# Changing a minibinder against a CBS domain-containing protein

The target is a CBS domain-containing protein from Bacteroidota.

Target sequence: MRVAVDSVTKYMAKKPITFRPDQSIHDVIQVLLKKRISGAPVLNEHDEIVGIISERDCLKVMVDSVYHNLPSGTVSDYMSHNVTTISDQKSIVEVASAFLNTNFKRFPVVNHEGKLVGQISRSDVLRAVKDMQSTTWQDVVERVVNDHTVIKENYKDVLKTRN

Starting binder: DDDDDDFFDDSDSESIREALRIIYAMQTGELSAEEAYQAMLSVLLEAEENGSDPETVEEFRRLAIALAEKYQEEKKKQ

Here is the predicted structure of the unmutated complex.
Amino acid sequence: MRVAVDSVTKYMAKKPITFRPDQSIHDVIQVLLKKRISGAPVLNEHDEIVGIISERDCLKVMVDSVYHNLPSGTVSDYMSHNVTTISDQKSIVEVASAFLNTNFKRFPVVNHEGKLVGQISRSDVLRAVKDMQSTTWQDVVERVVNDHTVIKENYKDVLKTRN
Amino acid sequence: DDDDDDFFDDSDSESIREALRIIYAMQTGELSAEEAYQAMLSVLLEAEENGSDPETVEEFRRLAIALAEKYQEEKKKQ
Repeated sequence: MRVAVDSVTKYMAKKPITFRPDQSIHDVIQVLLKKRISGAPVLNEHDEIVGIISERDCLKVMVDSVYHNLPSGTVSDYMSHNVTTISDQKSIVEVASAFLNTNFKRFPVVNHEGKLVGQISRSDVLRAVKDMQSTTWQDVVERVVNDHTVIKENYKDVLKTRN
Repeated sequence: DDDDDDFFDDSDSESIREALRIIYAMQTGELSAEEAYQAMLSVLLEAEENGSDPETVEEFRRLAIALAEKYQEEKKKQ
């Protein structure tokens, strides 16, 4: 019997806010302010991630807009192209490790084609780890107890004598 | 609902949002260039006092300078 570690897809949010590369920066700013989010992934027409646009990116646009009286550019003119993503094949433990190495609050989750399938936050990971610890350990003990008397005896001995 | 769903762990997020609101309000006519300049100075000074990221402070300074120039331009036309 093996206790399975939960997949990122079980806990991720499946309908994140996203933008398109040809979208006006002004439209992006309105959404970011209204939703109170610091950024979002940018998807092409095939739902592949091509970048990420942030409030910091929008500041650069605003300096240009005010100083030069120019129409704002598009998302693709200002987005970051180097996007750190998580594969939808990752376990929650692997995702937790990824968060330890960055200061991001969340990652976009992609399939093997690079298409966005969701996003995962630090809060989602913490919830998943708590659920796995309490549920997984309990399920293992109950399954062993129900299957065999010998297994029940050995398992009880391990629990009692474990240091 | 989405307030805790930011992609970045960024302590300057609220000041960045305030800067964006100020510029947007000026562009829609809710703030004059003078009012936007005064508001942006407040954002800049708070960021400096709070030890915000140097890149963020520089972006706010550039915005304040741009707004000051716009205010002076409008003042000359009056």

All structures and shifts in binding described here are computed, and none has been checked by measurement.

## 1. Asp5→Gln and Asp9→Ala

Q: In the binder's opening loop, Asp5 forms a salt bridge with target Arg106, and Asp9 lies against Asn103 and Lys105. What happens with Gln and Ala instead?

A: Predicted affinity is about the same, so the starting design remains the current lead. Gln5 hydrogen-bonds to the target backbone at Ile17 and Gly39, perhaps offsetting the lost bridge. Ala9 keeps its backbone bond to Asn103.

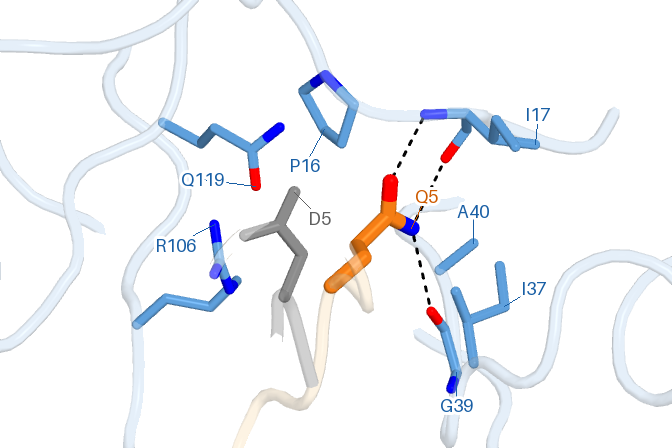
Asp5→Gln near target Ile17, Gly39 and Arg106, with the old side chain gray, the new one orange and target residues blue. Dashes in these pictures mark polar contacts in a single prediction; the description keeps to bonds found in a majority of the models.

## 2. Asp2→Phe and Arg17→His

Q: Binder Asp2 has no steady partner, while Arg17, on the first helix, touches target Leu33 and Arg36 and pairs with Glu55. How do Phe and His compare?

A: The variant ranks about level and is set aside. Phe2 only grazes the target. His17 still meets Leu33 and hydrogen-bonds to Glu55, which may substitute for the salt bridge.

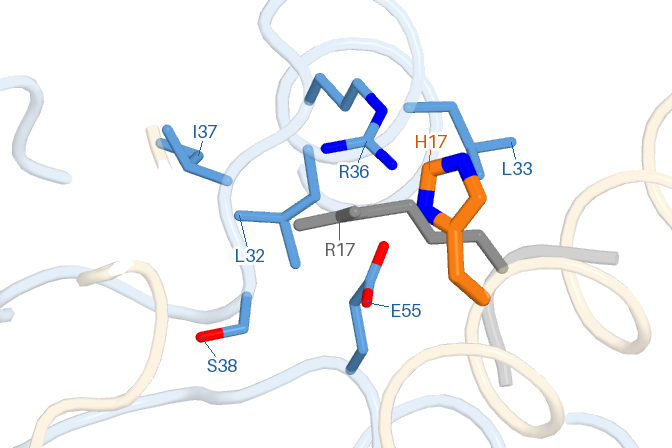
Arg17→His beside target Leu33, Arg36 and Glu55.

## 3. Asp4→Gln and Arg17→Val

Q: Binder Asp4 makes a backbone hydrogen bond with target Arg106. What if it becomes Gln while Arg17, the partner of target Glu55, becomes Val?

A: Computed binding goes down. Both new residues make only glancing contact. Valine is short and cannot hydrogen-bond to Glu55, a plausible cost, though the loop change may also contribute.

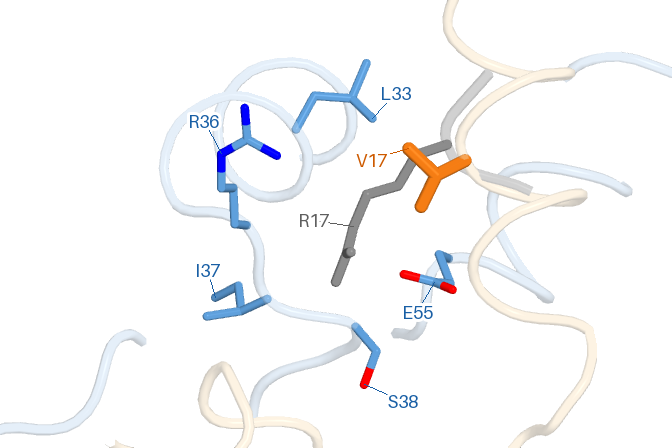
Arg17→Val with target Leu33, Arg36 and Glu55.

## 4. Asp5→Ala and Ile16→Phe

Q: Binder Ile16 rests against Glu55, Arg56 and Leu59 on a target helix. How does Phe fare there, with Ala replacing the Asp5 that pairs with Arg106?

A: It ranks far worse, and no reliable bound structure emerges. The ring may be too bulky for position 16, but there are no contacts to test that idea.

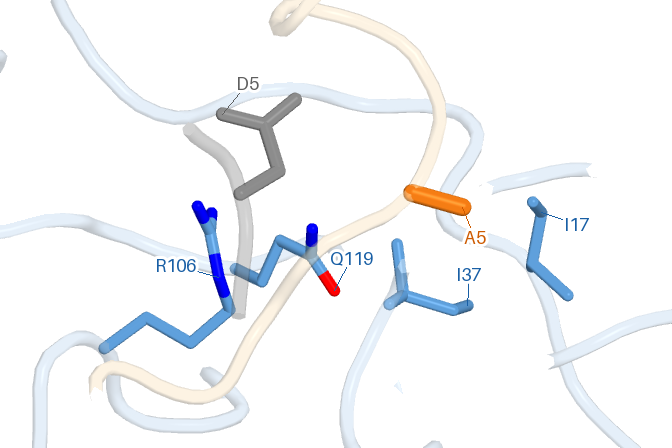
Asp5→Ala laid onto the earlier pose, near target Ile37 and Arg106.

## 5. Asp9→Gln and Arg17→Glu

Q: Binder Asp9 touches target Asn103 and Lys105, and Arg17 sits between target Arg36 and Glu55. What follows from Gln at 9 and a reversed charge at 17?

A: Predicted affinity is lower. Glu17 gains a salt bridge to Arg36 but puts a negative charge beside Glu55, probably a poor trade. Gln9 keeps the old contacts and adds a hydrogen bond to target Arg122.

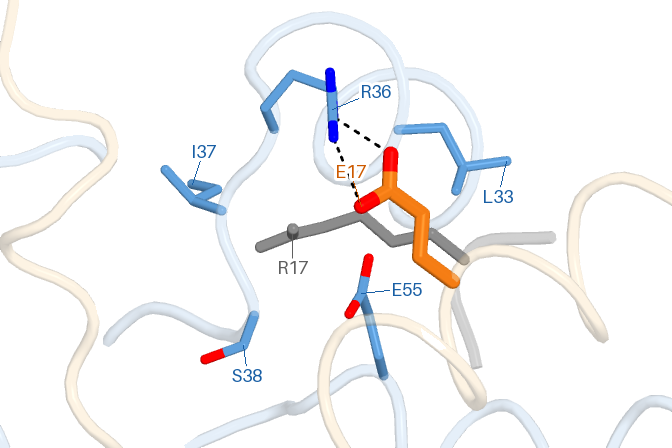
Arg17→Glu with target Arg36 and Glu55.

## 6. Asp2→Glu and Leu20→Phe

Q: Binder Leu20 nestles among target Ile29, Leu33, Glu55, Cys58 and Leu59. What does Phe do there, alongside Glu in place of the unengaged Asp2?

A: Computed binding goes up, and this variant becomes the current lead. Phe20 keeps the leucine's neighbors and also reaches Met62. Since Glu2 finds no lasting partner, fuller packing of this mostly hydrophobic pocket is the likelier explanation.

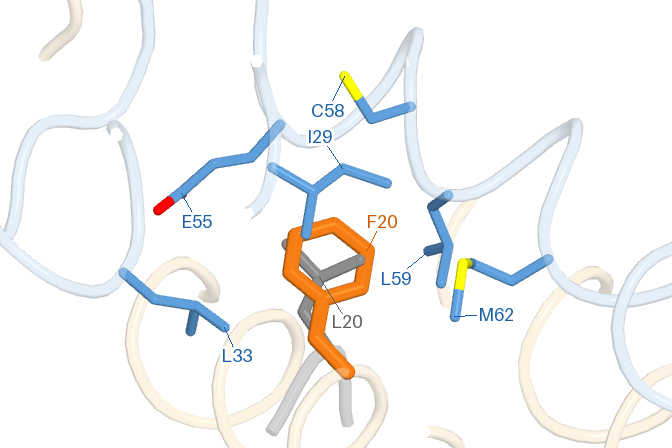
Leu20→Phe among target Ile29, Leu33, Cys58, Leu59 and Met62.

## 7. Asp53→Phe and Leu67→Asp

Q: Binder Asp53, in a loop, pairs with target Arg56, and Leu67, on the third helix, touches target Val66. What if they become Phe and Asp?

A: Predicted affinity is far lower, and the complex cannot be modelled with confidence. Removing a salt bridge and putting charge against a hydrophobic residue could each be costly.

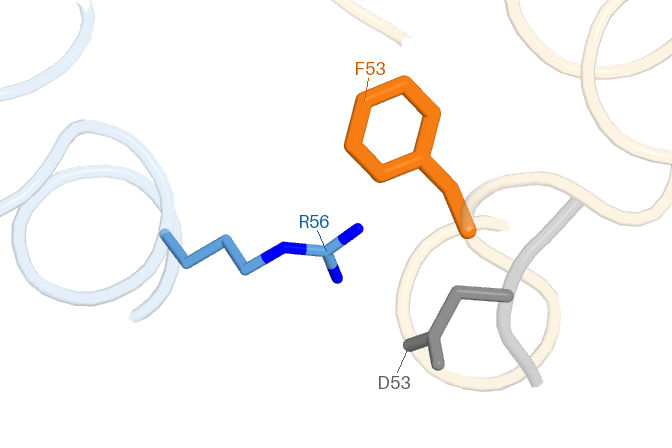
Asp53→Phe laid onto the earlier pose, beside target Arg56.

## 8. Glu14→Leu and Phe60→Val

Q: Binder Glu14 forms a salt bridge with target Arg36, while Phe60 leans on target Leu59. How do Leu and Val perform in their places?

A: Computed binding goes down sharply, leaving no trustworthy pose. Leucine cannot pair with arginine, and valine may leave a gap near Leu59, but both explanations are guesses.

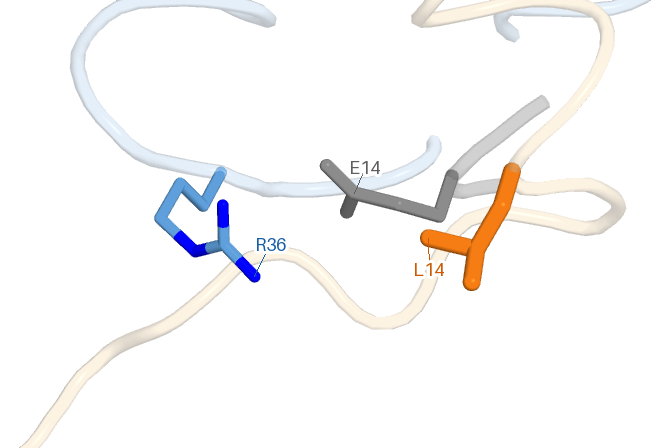
Glu14→Leu laid onto the earlier pose, next to target Arg36.

## 9. Arg17→Gln and Phe20→Ile

Q: Binder Arg17 pairs with target Glu55, and Phe20 occupies the neighboring pocket. What comes of Gln and Ile here?

A: This variant ranks far worse than the current lead. Gln17 keeps a hydrogen bond to Glu55, but Ile20 touches only Leu33 and Met62. Histidine at 17 was tolerated with a similar bond, so suspicion falls on the underfilled pocket.

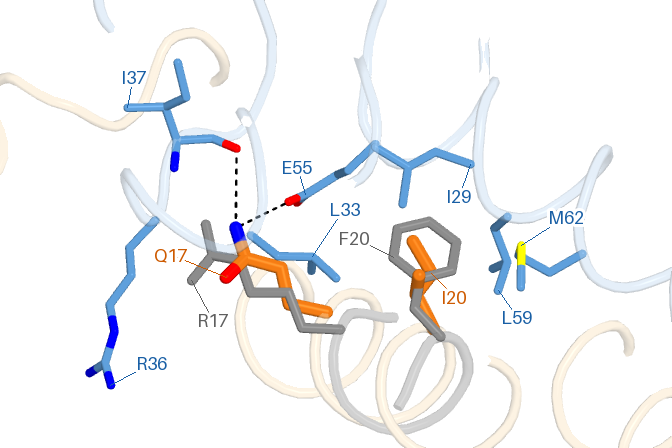
Phe20→Ile and Arg17→Gln with target Ile29, Leu33, Glu55, Leu59 and Met62.

## 10. Asp5→Ser and Ile23→Val

Q: In the current lead, Asp5 only brushes target Ile37, Arg106 and Gln119, while Ile23 meets target Met62 and Val66. What do the smaller Ser and Val bring?

A: Predicted affinity is higher, and both changes pass into a new current lead. Ser5 remains peripheral and Val23 keeps the same partners. Elsewhere, binder Asp10 switches from target Arg56 to Lys105, and Asp12 loses its bridge to Arg56. These contacts do not clearly explain the gain.

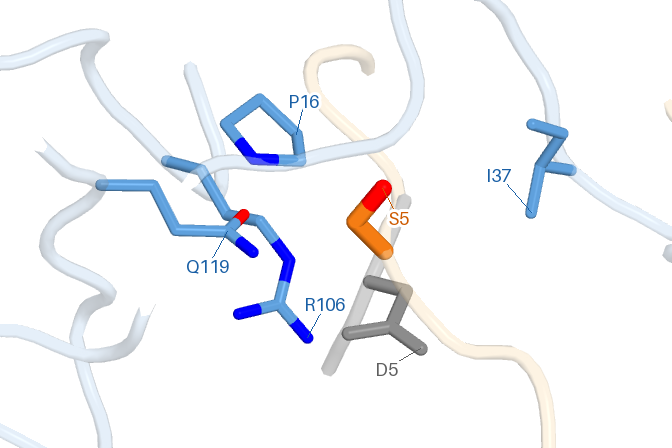
Asp5→Ser near target Pro16, Ile37, Arg106 and Gln119.

## 11. Phe8→Trp and Asp12→Phe

Q: Binder Phe8 lies against target Ser38, Gly39, Ile52, Ser54 and Phe104, and Asp12 now has no steady partner. What happens with Trp and Phe, respectively?

A: Computed binding goes down. Trp8 shifts toward Ala40, Lys105 and Arg106, while Phe12 stays unengaged. Binder Asp6 and Phe7 lose contacts too, suggesting that the larger ring displaces the loop.

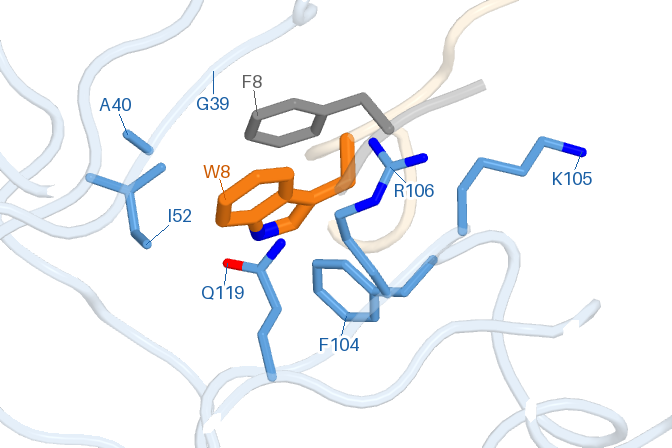
Phe8→Trp with target Gly39, Ala40, Phe104, Lys105 and Arg106.

## 12. Asp6→Gln and Phe8→Trp

Q: Binder Asp6 hydrogen-bonds to target Ser38, which Phe8 also touches. What is the effect of Gln at 6 with Trp at 8?

A: The pair ranks worse. Gln6 lets go of Ser38, and Trp8 settles on Gly39, Ala40 and Ile52. Binder Phe7 loses its backbone bond to target Lys105, so the loop seems less well seated.

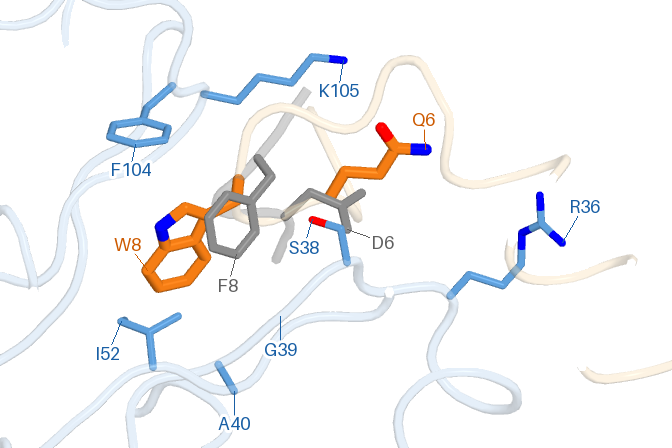
Phe8→Trp and Asp6→Gln around target Ser38, Gly39, Ala40 and Ile52.

## 13. Phe8→Trp and Phe20→Leu

Q: Binder Phe8 sits by target Ile52 and Phe104, and Phe20 spans the pocket from Ile29 to Met62. What if they become Trp and Leu?

A: Predicted affinity is much lower. Trp8 has no stable contact, and Leu20 no longer reaches Ile29. Weakening both sites at once may account for the size of the drop.

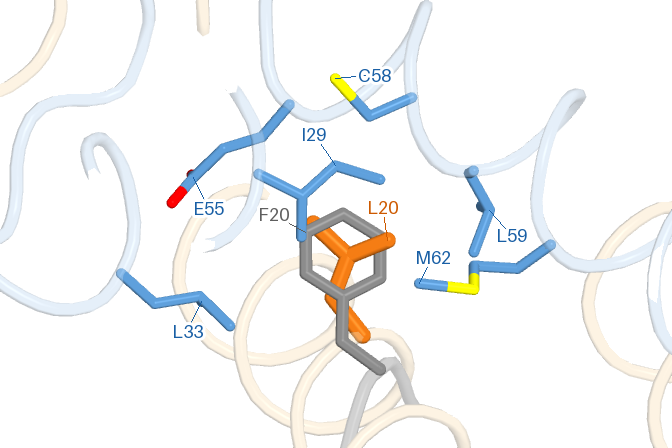
Phe20→Leu among target Ile29, Leu33, Leu59 and Met62.

## 14. Phe8→Trp and Gln27→Lys

Q: Binder Gln27 just skims target Ser65. How does Lys do there when Trp replaces Phe8 beside target Ser54 and Phe104?

A: Computed binding goes down. Lys27 hydrogen-bonds to Asn69 and the Ser65 backbone, but Trp8 moves toward Arg106, Pro108 and Gln119. Every Trp8 variant has loosened the contacts of binder Asp6 and Phe7, which points to a poor fit for tryptophan.

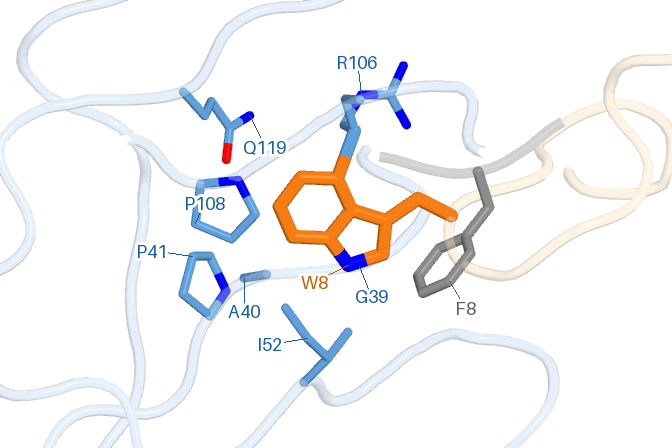
Phe8→Trp with target Ile52, Arg106, Pro108 and Gln119.

## 15. Phe7→Thr and Asp53→Tyr

Q: Binder Phe7 lies on target strands, touching Ala40, Pro41, Ile52 and Arg106 through Pro108, and Asp53 pairs with target Arg56. How do Thr and Tyr compare?

A: They rank worse. Thr7 retains only Arg106 and Pro108, and Tyr53 hardly reaches Arg56. The lost hydrophobic cover and the lost salt bridge may both matter.

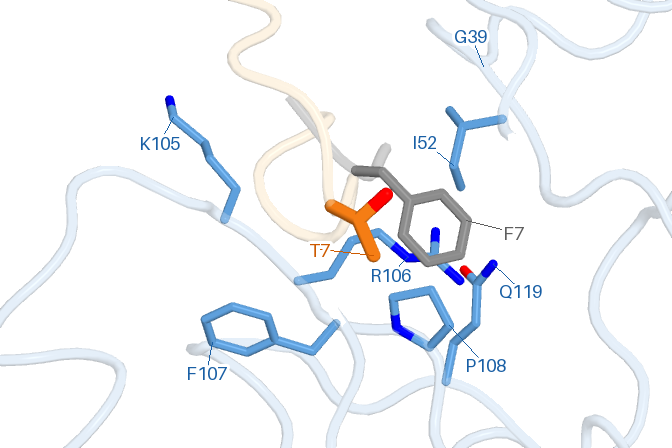
Phe7→Thr with target Ile52, Arg106, Phe107 and Pro108.

## 16. Glu14→Pro and Ile16→Thr

Q: On the binder's first helix, Glu14 pairs with target Arg36, and Ile16 touches target Glu55 and Leu59. What do Pro and Thr do?

A: Predicted affinity is far lower. Pro14 loses the salt bridge, while Thr16 keeps its neighbors but offers less hydrophobic surface. Binder Phe7 and Asp10 also lose their bonds to target Lys105, perhaps because proline alters how the helix positions the loop.

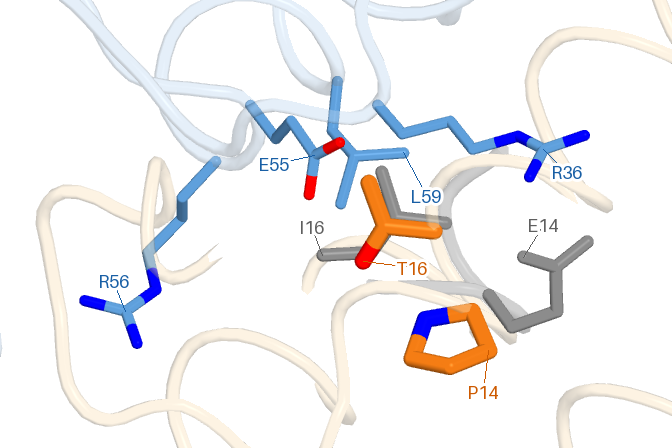
Ile16→Thr and Glu14→Pro near target Arg36, Glu55 and Leu59.

## 17. Asp6→Trp and Thr56→Trp

Q: Binder Asp6 hydrogen-bonds to target Ser38, and binder Thr56 to target Arg56. What if both become Trp?

A: Computed binding goes down steeply. Trp56 lies against Arg56 and Leu59 without the old hydrogen bond. Trp6 intrudes on the surface Phe7 uses in the current lead, and Phe8 loses Ile52 and Ser54. The new packing apparently comes at the expense of a better loop arrangement.

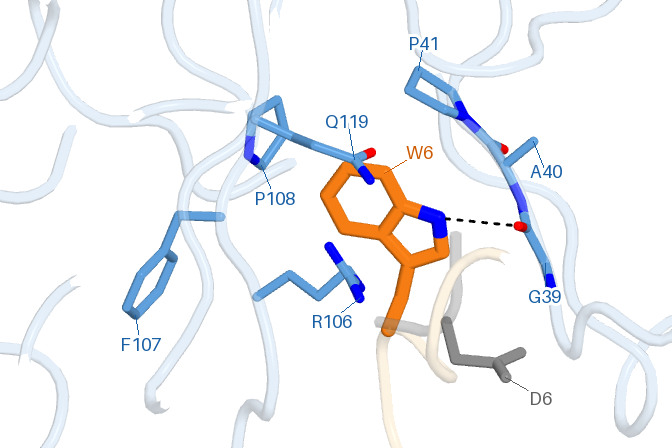
Asp6→Trp near target Gly39, Ala40, Arg106 and Pro108, with the old binder laid onto the new pose.

## What the target wants

The best design is variant 10, carrying Asp2→Glu, Asp5→Ser, Leu20→Phe and Ile23→Val. It ranks far better than the start, and its interface is confidently predicted.

Final binder: DEDDSDFFDDSDSESIREAFRIVYAMQTGELSAEEAYQAMLSVLLEAEENGSDPETVEEFRRLAIALAEKYQEEKKKQ

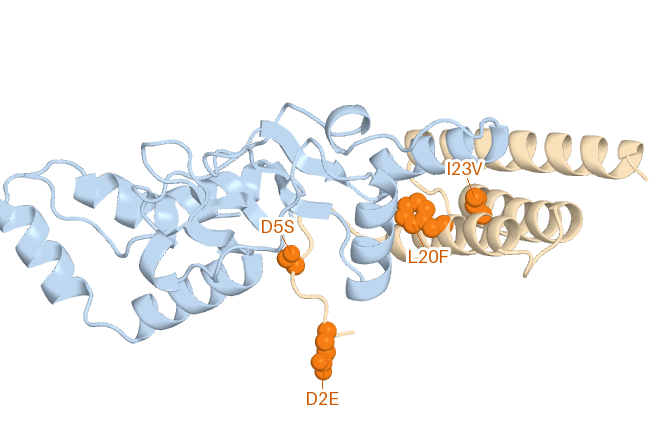
The final complex, with the target pale blue, the binder pale orange and side chains that differ from the start as orange spheres.

Because the changes came in pairs, preferences at single positions are inferences. In the binder's loop, the predictions favor Phe7 and Phe8 on the target's strands around Ile52, with Asp6 bonded to Ser38. On the first helix, they favor Phe20 filling the pocket lined by target Ile29, Leu33, Leu59 and Met62, flanked by aliphatic Ile16 and Val23. Binder Phe60, Leu63 and Leu67 extend this hydrophobic face along target Leu59 to Val66.

Around these anchors, the predictions favor polar partners: binder Glu14 for target Arg36, Asp53 and Thr56 for target Arg56, and Arg or possibly His at 17 for target Glu55. Binder positions 2, 5 and 9 appear more forgiving.

The changes to avoid, going by the predicted rankings, are Trp at 6 or 8, smaller residues at 7 or 20, Phe or Thr at 16, Val or Glu at 17, and loss of the acids at 14 and 53.